# Designing a minibinder for a DUF2213 domain-containing protein

How does a small protein grip a surface that mixes acidic side chains, hydrophobic groups and exposed backbone? Burying nonpolar atoms is favorable, but polar groups stripped of water need new partners. This is the problem posed by a site on the DUF2213 domain-containing protein of Phascolarctobacterium succinatutens.

Target sequence: MSKAYFGSRISDHILKTPEGFLICKDVPIARTGTQQYRGCEFGGPVADGIYNVQRPEAEVFDRAAVASFEGKPVCDEHPDEDVTPDNYGRYMKGVCRDVRRGDGDLSNCLVADLVIYDADLINKIEAGKREISCGYDCLWNPTSDSSYDQLEIRGNHVAVVDRGRAGHKVAIRDTADDKKD

Starting minibinder, 94 residues: MRVELLDARDRVVRRIRNLGAQVSAPRRPELTALRVMGARFELQPGRPLRAARPVRVAGRRLRAEVIEYRGRLFARLKAPNGSNVDPLPPSAAR

Predicted complex (target, then binder):
């Protein structure tokens, strides 16, 4: 069911409230599949080794994992610490809501609405800073000498980043031209 | 990190020494306990383990955490407040 919004529609996926907050609709925030990590990023056995890390469909769409992202802070870049009740005010620029599995060509993604409060981040998003990278805890299960699965995923925050590991399709969308490319 | 898997007679049936963020192993039926950096964790039938114990690692006060998930045991090191520990992964999946 469509939501009613007070404010102006800036694009197919972005609304602005009367006081100027952004509502970024139907944002892919994470995807399943394989991504590369260096060992130093997660404490793998070889610090500069390259590892193929699977984010399995069963783990990404597990009901508890999906629920764990609901209401989590949106941040401008990843904080250098876990976001907690003691520090959230330093990092929180918005909120993630309505987390669910995507449909159609987004069926391998988690999708959410992002409400952005912070003026500086709003300006950055409007200027093109749109990629998303989630911060989360997980269990790292080795599957070979050079591969891991991420299990028991629990969301900590949703970061707006210049370049995310999940690729440019995991990003705030402001036009319909993503459907072609 | 150092992990020992123990049977019912307190024999070490497997030792794992790993510089990585986490150590994992299947929960085999013969196992009754494990030690992580010296801290002992008991395995109980029908009750998945999820526990943490204080340990010292290179003079740092840390917590050893053991989690049983889908038939596997995962051991990892955490800060006293439960946060992940650098250079072991922070909230590491970015």
């Amino acid at each position: 069911m469509s939501k009613a919004y007070f404010g102006s529609r800036i694009s197919d996926h972005i609304l602005k409230t009367p006081e100027g907050f952004l509502i970024c609709k139907d944002v892919p925030i994470a995807r399943t599949g394989t991504q590369q990590y260096r060992g130093c990023e997660f404490g793998g056995p070889v610090a500069d080794g390259i590892y193929n890390v699977q984010r399995p469909e069963a783990e990404v769409f597990d009901r508890a994992a999906v629920a764990s992202f609901e209401g989590k802070p949106v941040c401008d870049e990843h904080p250098d610490e876990d976001v907690t009740p003691d520090n959230y005010g330093r990092y929180m620029k918005g909120v993630c809501r309505d987390v669910r599995r995507g449909d159609g060509d987004l069926s391998n993604c988690l999708v959410a609405d992002l409400v952005i409060y912070d003026a500086d981040l709003i300006n950055k998003i409007e200027a093109g800073k749109r990629e998303i990278s989630c911060g989360y805890d997980c269990l790292w299960n080795p599957t070979s000498d050079s591969s891991y699965d991420q299990l028991e995923i629990r969301g900590n925050h949703v970061a707006v980043v210049d370049r995310g590991r999940a690729g440019h399709k995991v990003a705030i969308r402001d036009t319909a031209d993503d459907k072609k490319d | 990190m150092r992990v020992e898997l123990l049977d019912a007679r307190d024999r070490v049936v497997r030792r794992i020494r790993n510089l990585g963020a986490q150590v994992s192993a299947p929960r085999r039926p013969e196992l009754t306990a494990l030690r992580v950096m010296g801290a002992r964790f008991e395995l109980q039938p029908g009750r998945p383990l999820r526990a943490a114990r204080p340990v010292r690692v290179a003079g740092r006060r840390l917590r050893a955490e053991v989690i049983e998930y889908r038939g596997r045991l995962f051991a990892r090191l955490k800060a006293p407040n439960g946060s992940n520990v650098d250079p072991l992964p922070p909230s590491a999946a970015r």

All structures here are computed, and every change in binding reflects a model's assessment of the interface rather than a measurement.

At the start, binder strands lay Ile67, Tyr69 and Phe74 against target Leu139. Around them, Arg50 pairs with target Glu152, Arg70 with target Glu59, and Arg76 and Lys78 with target Asp137. Each mutant is made from the baseline, the best design so far. Residues belong to the binder unless identified as the target's.

1. What does Arg70His + Phe74Asn do? It is predicted to impair binding severely, and the start remains the baseline. In that design, loop residue Arg70 forms a salt bridge with target Glu59, while strand residue Phe74 covers target Leu139 and Asn141. The mutant cannot be placed reliably, so its contacts are unknown. Losing the charge, the aromatic surface or both could be responsible.

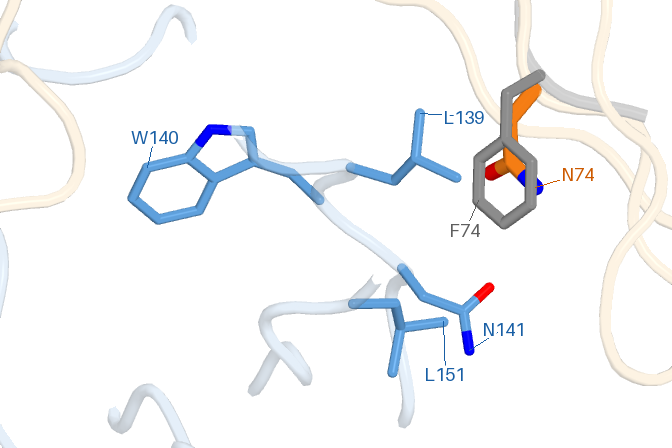
Phe74Asn is shown with target Leu139, Trp140, Asn141 and Leu151, with the old side chain gray, the new one orange and target residues blue. These views use one predicted model apiece and draw its polar contacts as dashes; the description keeps to bonds found in a majority of the models.

2. How does Ala21Lys + Lys78Arg fare? The pair is predicted to be tolerated, with no clear gain, and is not kept. Arg78 preserves the salt bridge from its strand to target Asp137, suggesting that either cation serves. In a loop, Ala21 only grazes target Gly43, and Lys21 finds no lasting partner. The binder shifts, bringing Asn84 against target Asp82.

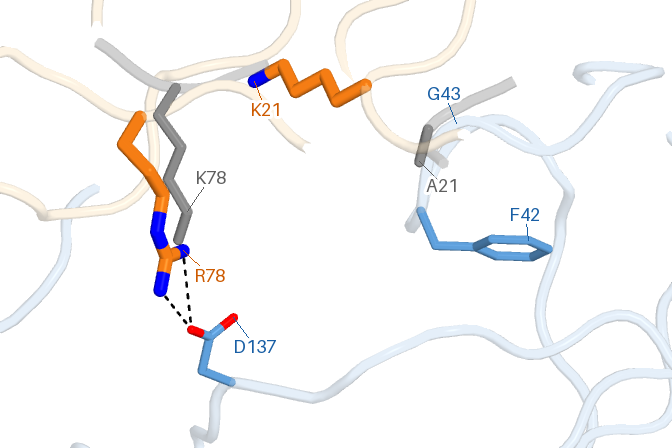
Ala21Lys + Lys78Arg is shown with target Phe42, Gly43 and Asp137.

3. What follows from Gly20Ala + Asp86Glu? The modelled interface improves, and this becomes the baseline. Neither loop position gains a contact: residue 20 still just brushes target Gly43, and residue 86 has no steady partner. Elsewhere, Leu88 meets target Phe42 and Gly43, and the Arg94 backbone hydrogen-bonds to target Tyr37, while Lys78 and Asn84 release target Asp137. Alanine may restrain the loop, but the two mutations are not tested separately.

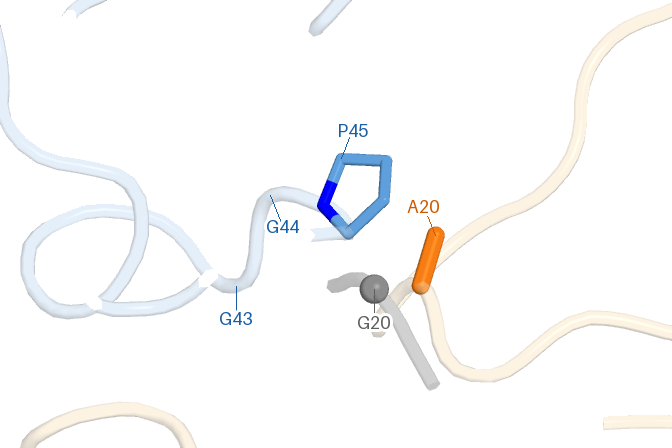
Gly20Ala is shown beside target Gly43, Gly44 and Pro45.

4. What happens with Leu49Thr + Ala93Ile? It is predicted to boost binding greatly, and both mutations are carried forward. Loop position 49 has no stable target contact before or after. In the tail, Ala93 lies against target Tyr136 and Trp140, with a backbone hydrogen bond to the former, whereas Ile93 disengages. The binder shifts: Gln22 hydrogen-bonds to the backbone of target Phe42, Asn84 rests against that residue, and Lys78 regains target Asp137. The benefit may come from this repositioning, though neither mutation can be credited alone.

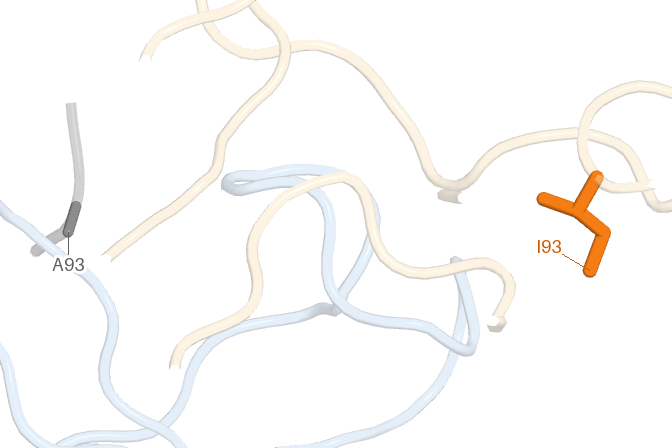
Ala93Ile is shown with the old binder laid onto the new pose and no target residue close enough to draw.

5. How does Tyr69Lys + Arg72Met compare? It is a poorer predicted binder and is dropped. From its strand, Tyr69 hydrogen-bonds to target Glu59 and also contacts target Leu139, Leu151 and Glu152. Lysine forms salt bridges with the glutamates but leaves the leucines. On the next strand, Met72 touches target Pro142 in place of arginine's hydrogen bond to target Asn141, and the pose shifts. The new charge pairs apparently cannot repay these losses.

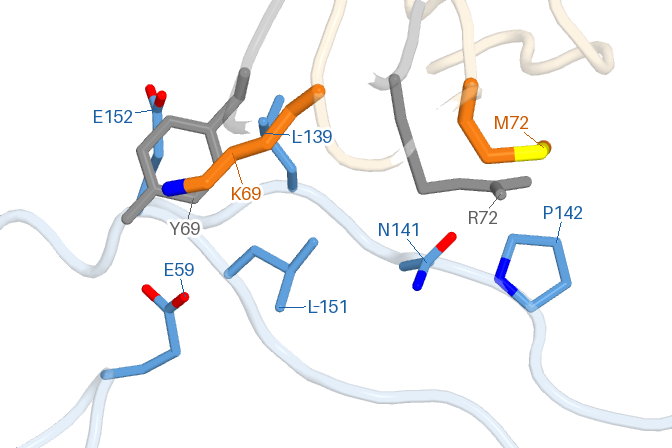
Tyr69Lys + Arg72Met is shown with target Glu59, Leu139, Asn141, Pro142, Leu151 and Glu152.

6. What is the effect of Leu19Glu + Arg76Ile? The modelled interface deteriorates, so the baseline stands. Strand residue Arg76 pairs with target Asp137 and hydrogen-bonds to the backbone of target Cys138. Isoleucine can do neither and merely skims target Leu139, while Lys78 also loses its salt bridge. Loop residue 19 stays marginal to target Pro45, making position 76 the likelier cause.

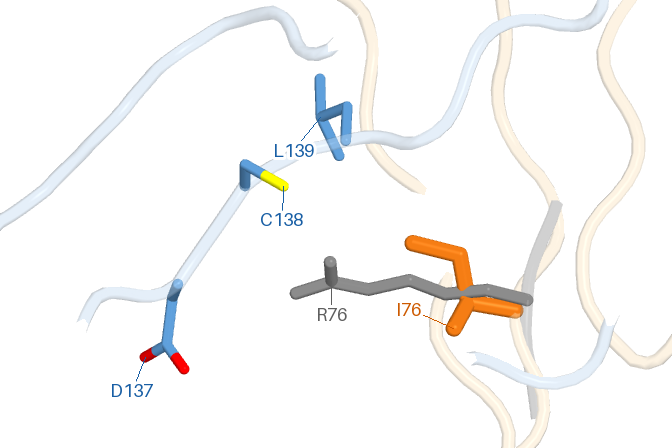
Arg76Ile is shown with target Asp137, Cys138 and Leu139.

7. Does Arg70Lys alter the prediction? Predicted binding is essentially unchanged, and the baseline keeps arginine. Arg70 now forms salt bridges with target Glu59 and Asp62, whereas lysine retains only the one to Glu59. A positive charge near that glutamate seems sufficient.

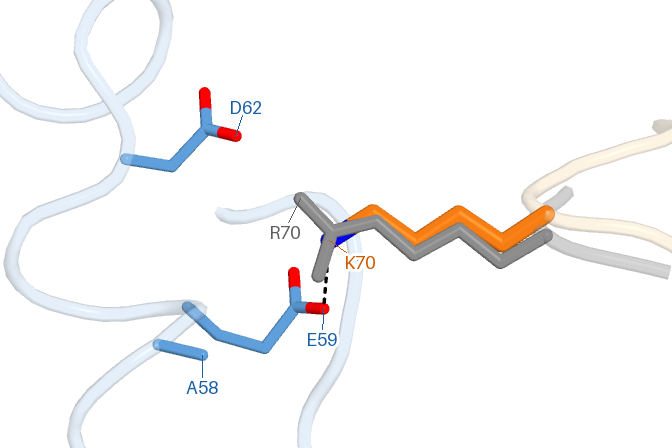
Arg70Lys is shown with target Ala58, Glu59 and Asp62.

8. What comes of Ala21Val + Arg72His? The pair is predicted to diminish binding and is set aside. Valine keeps the contact and backbone hydrogen bond that Ala21 now makes with target Gly43. The shorter His72 loses the hydrogen bond to target Asn141. Asn84, Val85 and Glu86 also lose contacts with target Phe42, Gly43 and Cys40, respectively, so the cost could arise in either region.

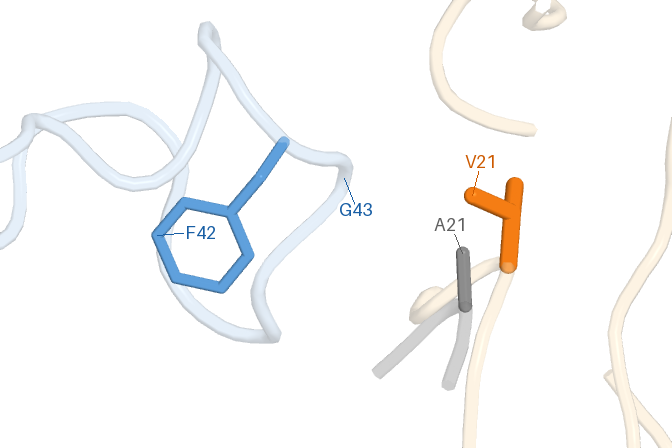
Ala21Val is shown beside target Phe42 and Gly43.

9. Where does Tyr69Lys + Arg70Leu lead? It is predicted to be damaging and is not adopted. The binder takes a different pose, with Lys69 pairing with target Glu59 and Glu152 and touching target Leu151, but no longer target Leu139. Leu70 trades arginine's salt bridges for contact with target Leu151. The original arrangement, an aromatic ring followed by a cation, appears to suit this patch better.

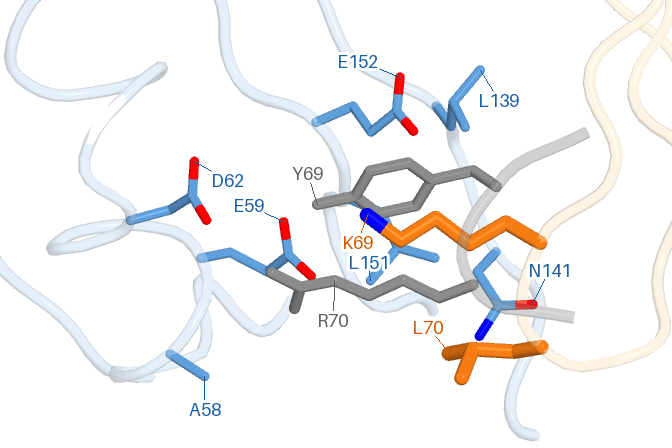
Tyr69Lys + Arg70Leu is shown with target residues including Glu59, Asp62, Leu139, Leu151 and Glu152.

10. What about Arg70Leu + Val85Pro? The modelled interface deteriorates, leaving the baseline in place. Uncharged Leu70 cannot pair with target Glu59 or Asp62. In its loop, Val85 makes a backbone hydrogen bond with target Gly43, while proline, which is rigid and lacks an amide hydrogen, holds no steady contact. Neighbors Glu86 and Pro87 lose contacts too. Either mutation could contribute.

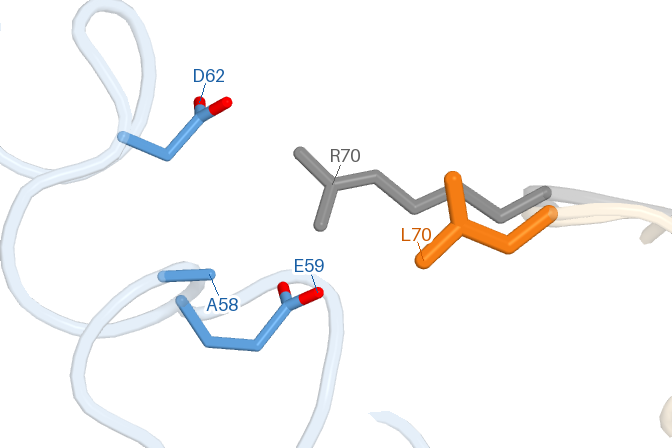
Arg70Leu is shown with target Ala58, Glu59 and Asp62.

11. How does the design respond to Tyr69Gln + Asn84Gly? This mutant is a poorer predicted binder and is discarded. Gln69 hydrogen-bonds to target Glu152 but gives up target Glu59, Leu139 and Leu151. Loop residue Asn84 bonds to the backbone of target Glu41 and touches target Phe42, whereas the Gly84 backbone bonds to target Asp82. The pose shifts, and Ala20 and Ala21 lose contacts. Lost nonpolar contact at position 69 is one plausible cause.

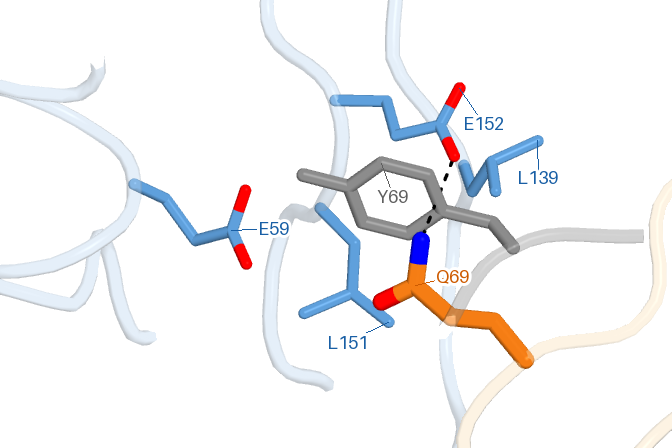
Tyr69Gln is shown with target Glu59, Leu139, Leu151 and Glu152.

12. What does Ser24Asn + Arg76His bring? It is predicted to impair binding, so neither mutation stays. Strand position 24 hydrogen-bonds to target Asn141 with either side chain, although Arg72 now loses its own bond to that residue. His76 leans on target Leu139 instead of engaging target Asp137 and Cys138. Histidine, short and mostly neutral, is probably a poor substitute for this arginine.

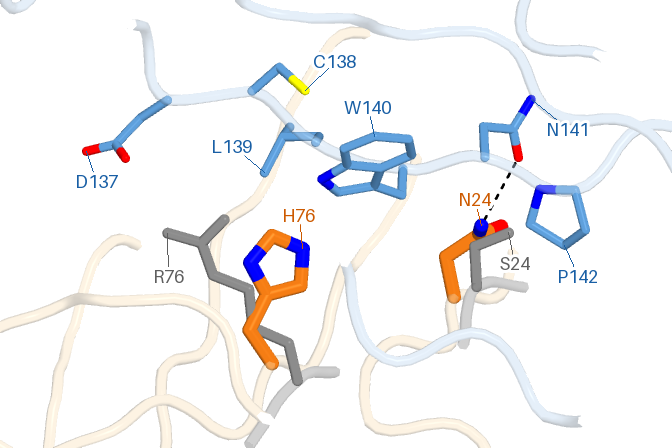
Ser24Asn + Arg76His is shown with the target stretch from Asp137 to Pro142.

13. What does Ala21His do alone? It is predicted to diminish binding and is rejected. His21 keeps alanine's backbone hydrogen bond and contact with target Gly43. However, Gln22 and Asn84 lose interactions with target Phe42, and Val85 loses its bond to target Gly43. The ring may disturb the neighboring fit.

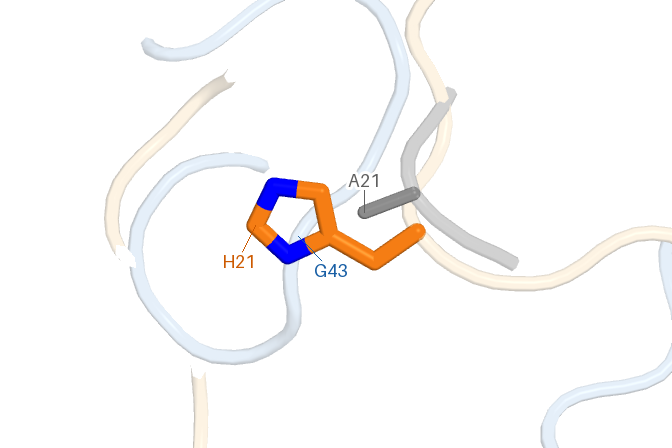
Ala21His is shown beside target Gly43.

14. How does Ala21Gly fare? The modelled interface deteriorates, and alanine stays. Glycine retains the backbone hydrogen bond to target Gly43 but no longer nestles against it, and Val85 loses its bond there. Greater loop flexibility is a possible explanation.

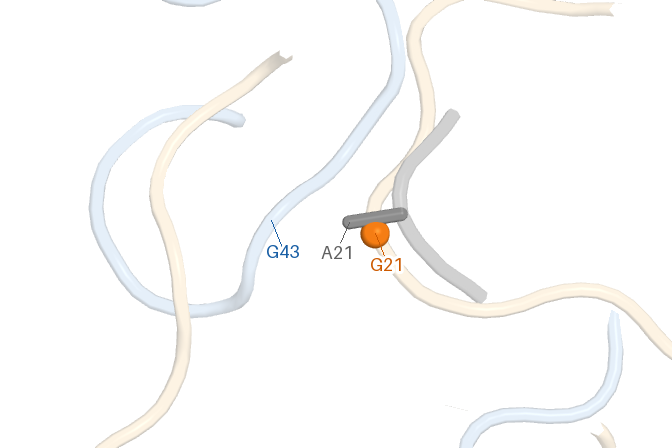
Ala21Gly is shown beside target Gly43.

15. What happens with Ala21Thr? It is predicted to be advantageous and joins the baseline. The backbone hydrogen bond to target Gly43 persists, while alanine's close fit and the Val85 bond disappear. These changes match those of glycine, so the contacts do not explain the gain. Threonine's branching might steady the loop, but similarly branched valine gave a poorer prediction when combined with Arg72His.

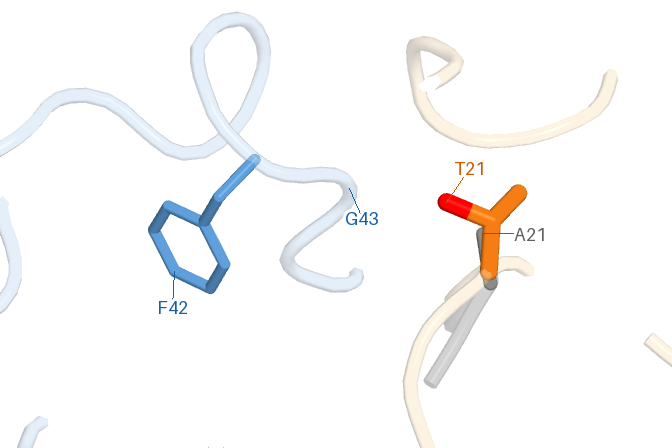
Ala21Thr is shown beside target Phe42 and Gly43.

16. What is the result of Arg76Glu? It is predicted to be highly damaging, and arginine is retained. The links to target Asp137 and Cys138 vanish, and the binder adopts another pose in which Glu76 pairs with target Arg63. Glutamate probably repels the aspartate, and its charged side chain cannot donate a hydrogen bond to the target backbone.

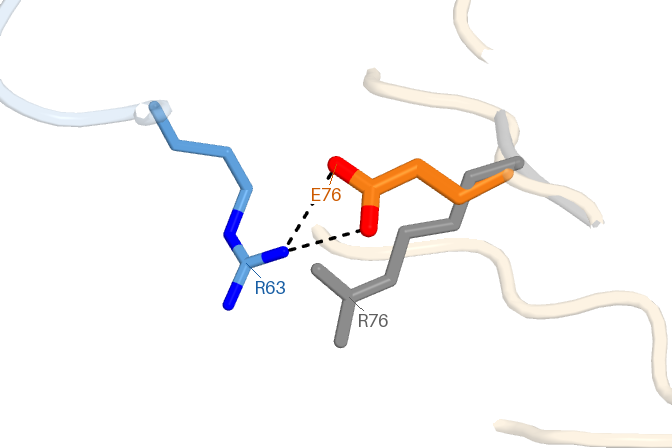
Arg76Glu is shown with target Arg63, with the old binder laid onto the new pose.

17. How does Tyr69Val + Arg70Lys compare? It is a poorer predicted binder, so the baseline holds. Of tyrosine's partners, valine keeps only target Leu139, and Lys70 hardly reaches target Glu59 and Leu151. As the binder shifts, Thr21 releases target Gly43, and Gln22 moves from target Phe42 toward target Cys138 and Leu139. Since Arg70Lys alone was tolerated on an earlier baseline, losing tyrosine is the likelier cause.

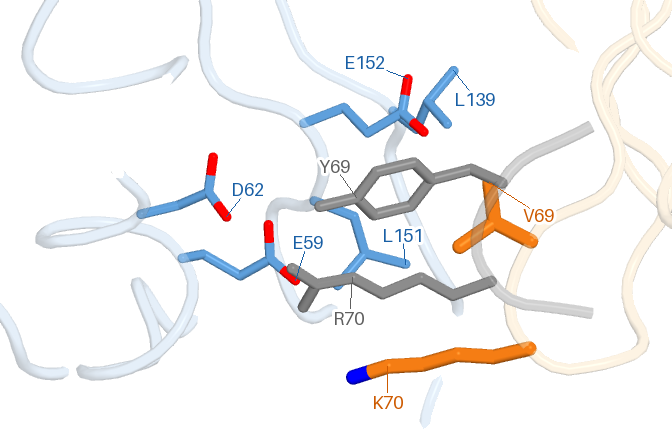
Tyr69Val + Arg70Lys is shown with target Glu59, Asp62, Leu139, Leu151 and Glu152.

18. What follows from Pro87Gln? It is predicted to impair binding and is not kept. Loop residue Pro87 fits against target Gly43, Gly44, Pro45 and Ala47. Glutamine replaces this with a hydrogen bond to the backbone of target Pro45, while Thr21 gains one to the backbone of target Gly43. Proline's broad contact and rigidity seem worth more than the added bonds.

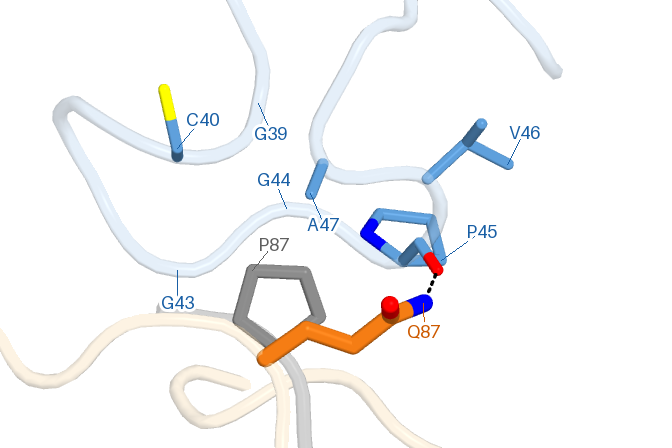
Pro87Gln is shown with target Gly39, Cys40 and the loop from Gly43 to Ala47.

The best design overall is mutant 15, which carries Gly20Ala + Ala21Thr + Leu49Thr + Asp86Glu + Ala93Ile. It is a far better predicted binder than the start, and its interface is modelled with confidence.

Final sequence: MRVELLDARDRVVRRIRNLATQVSAPRRPELTALRVMGARFELQPGRPTRAARPVRVAGRRLRAEVIEYRGRLFARLKAPNGSNVEPLPPSAIR

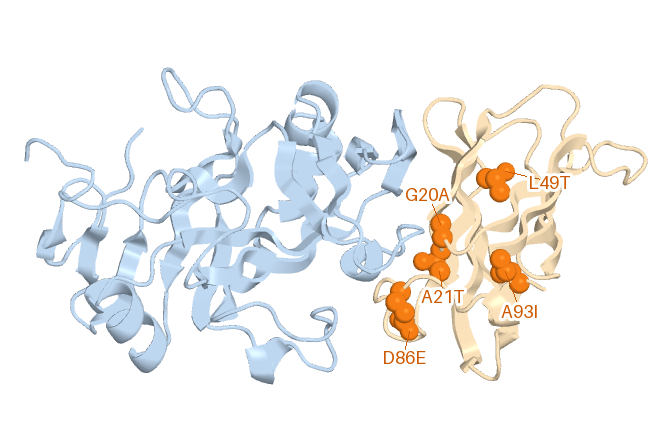
The whole final complex is shown with the target pale blue, the binder pale orange and side chains that differ from the start as orange spheres.

For this target, the predictions favor a hydrophobic center bordered by positive charge. Ile67, Tyr69 and Phe74 cover target Leu139, the aromatic rings also reach target Leu151, and tyrosine adds a hydrogen bond to target Glu59. Arginine is favored at position 76, where it engages target Asp137 and the adjacent backbone. Positions 70 and 78 appear to accept lysine or arginine, while Arg50, never varied, pairs with target Glu152. Ser24 and Arg72 supply hydrogen bonds to target Asn141.

Along the target stretch from Glu41 to Ala47, the predictions favor compact Ala20, Thr21 and Pro87, with the amides of Gln22 and Asn84 bonding to target backbone. They disfavor an acid at position 76 most clearly, along with glycine or histidine at 21 and glutamine at 87. Paired mutations also argue against removing the rings at 69 and 74 or the positive charges at 70, 72 and 76, even when a new contact appears in exchange.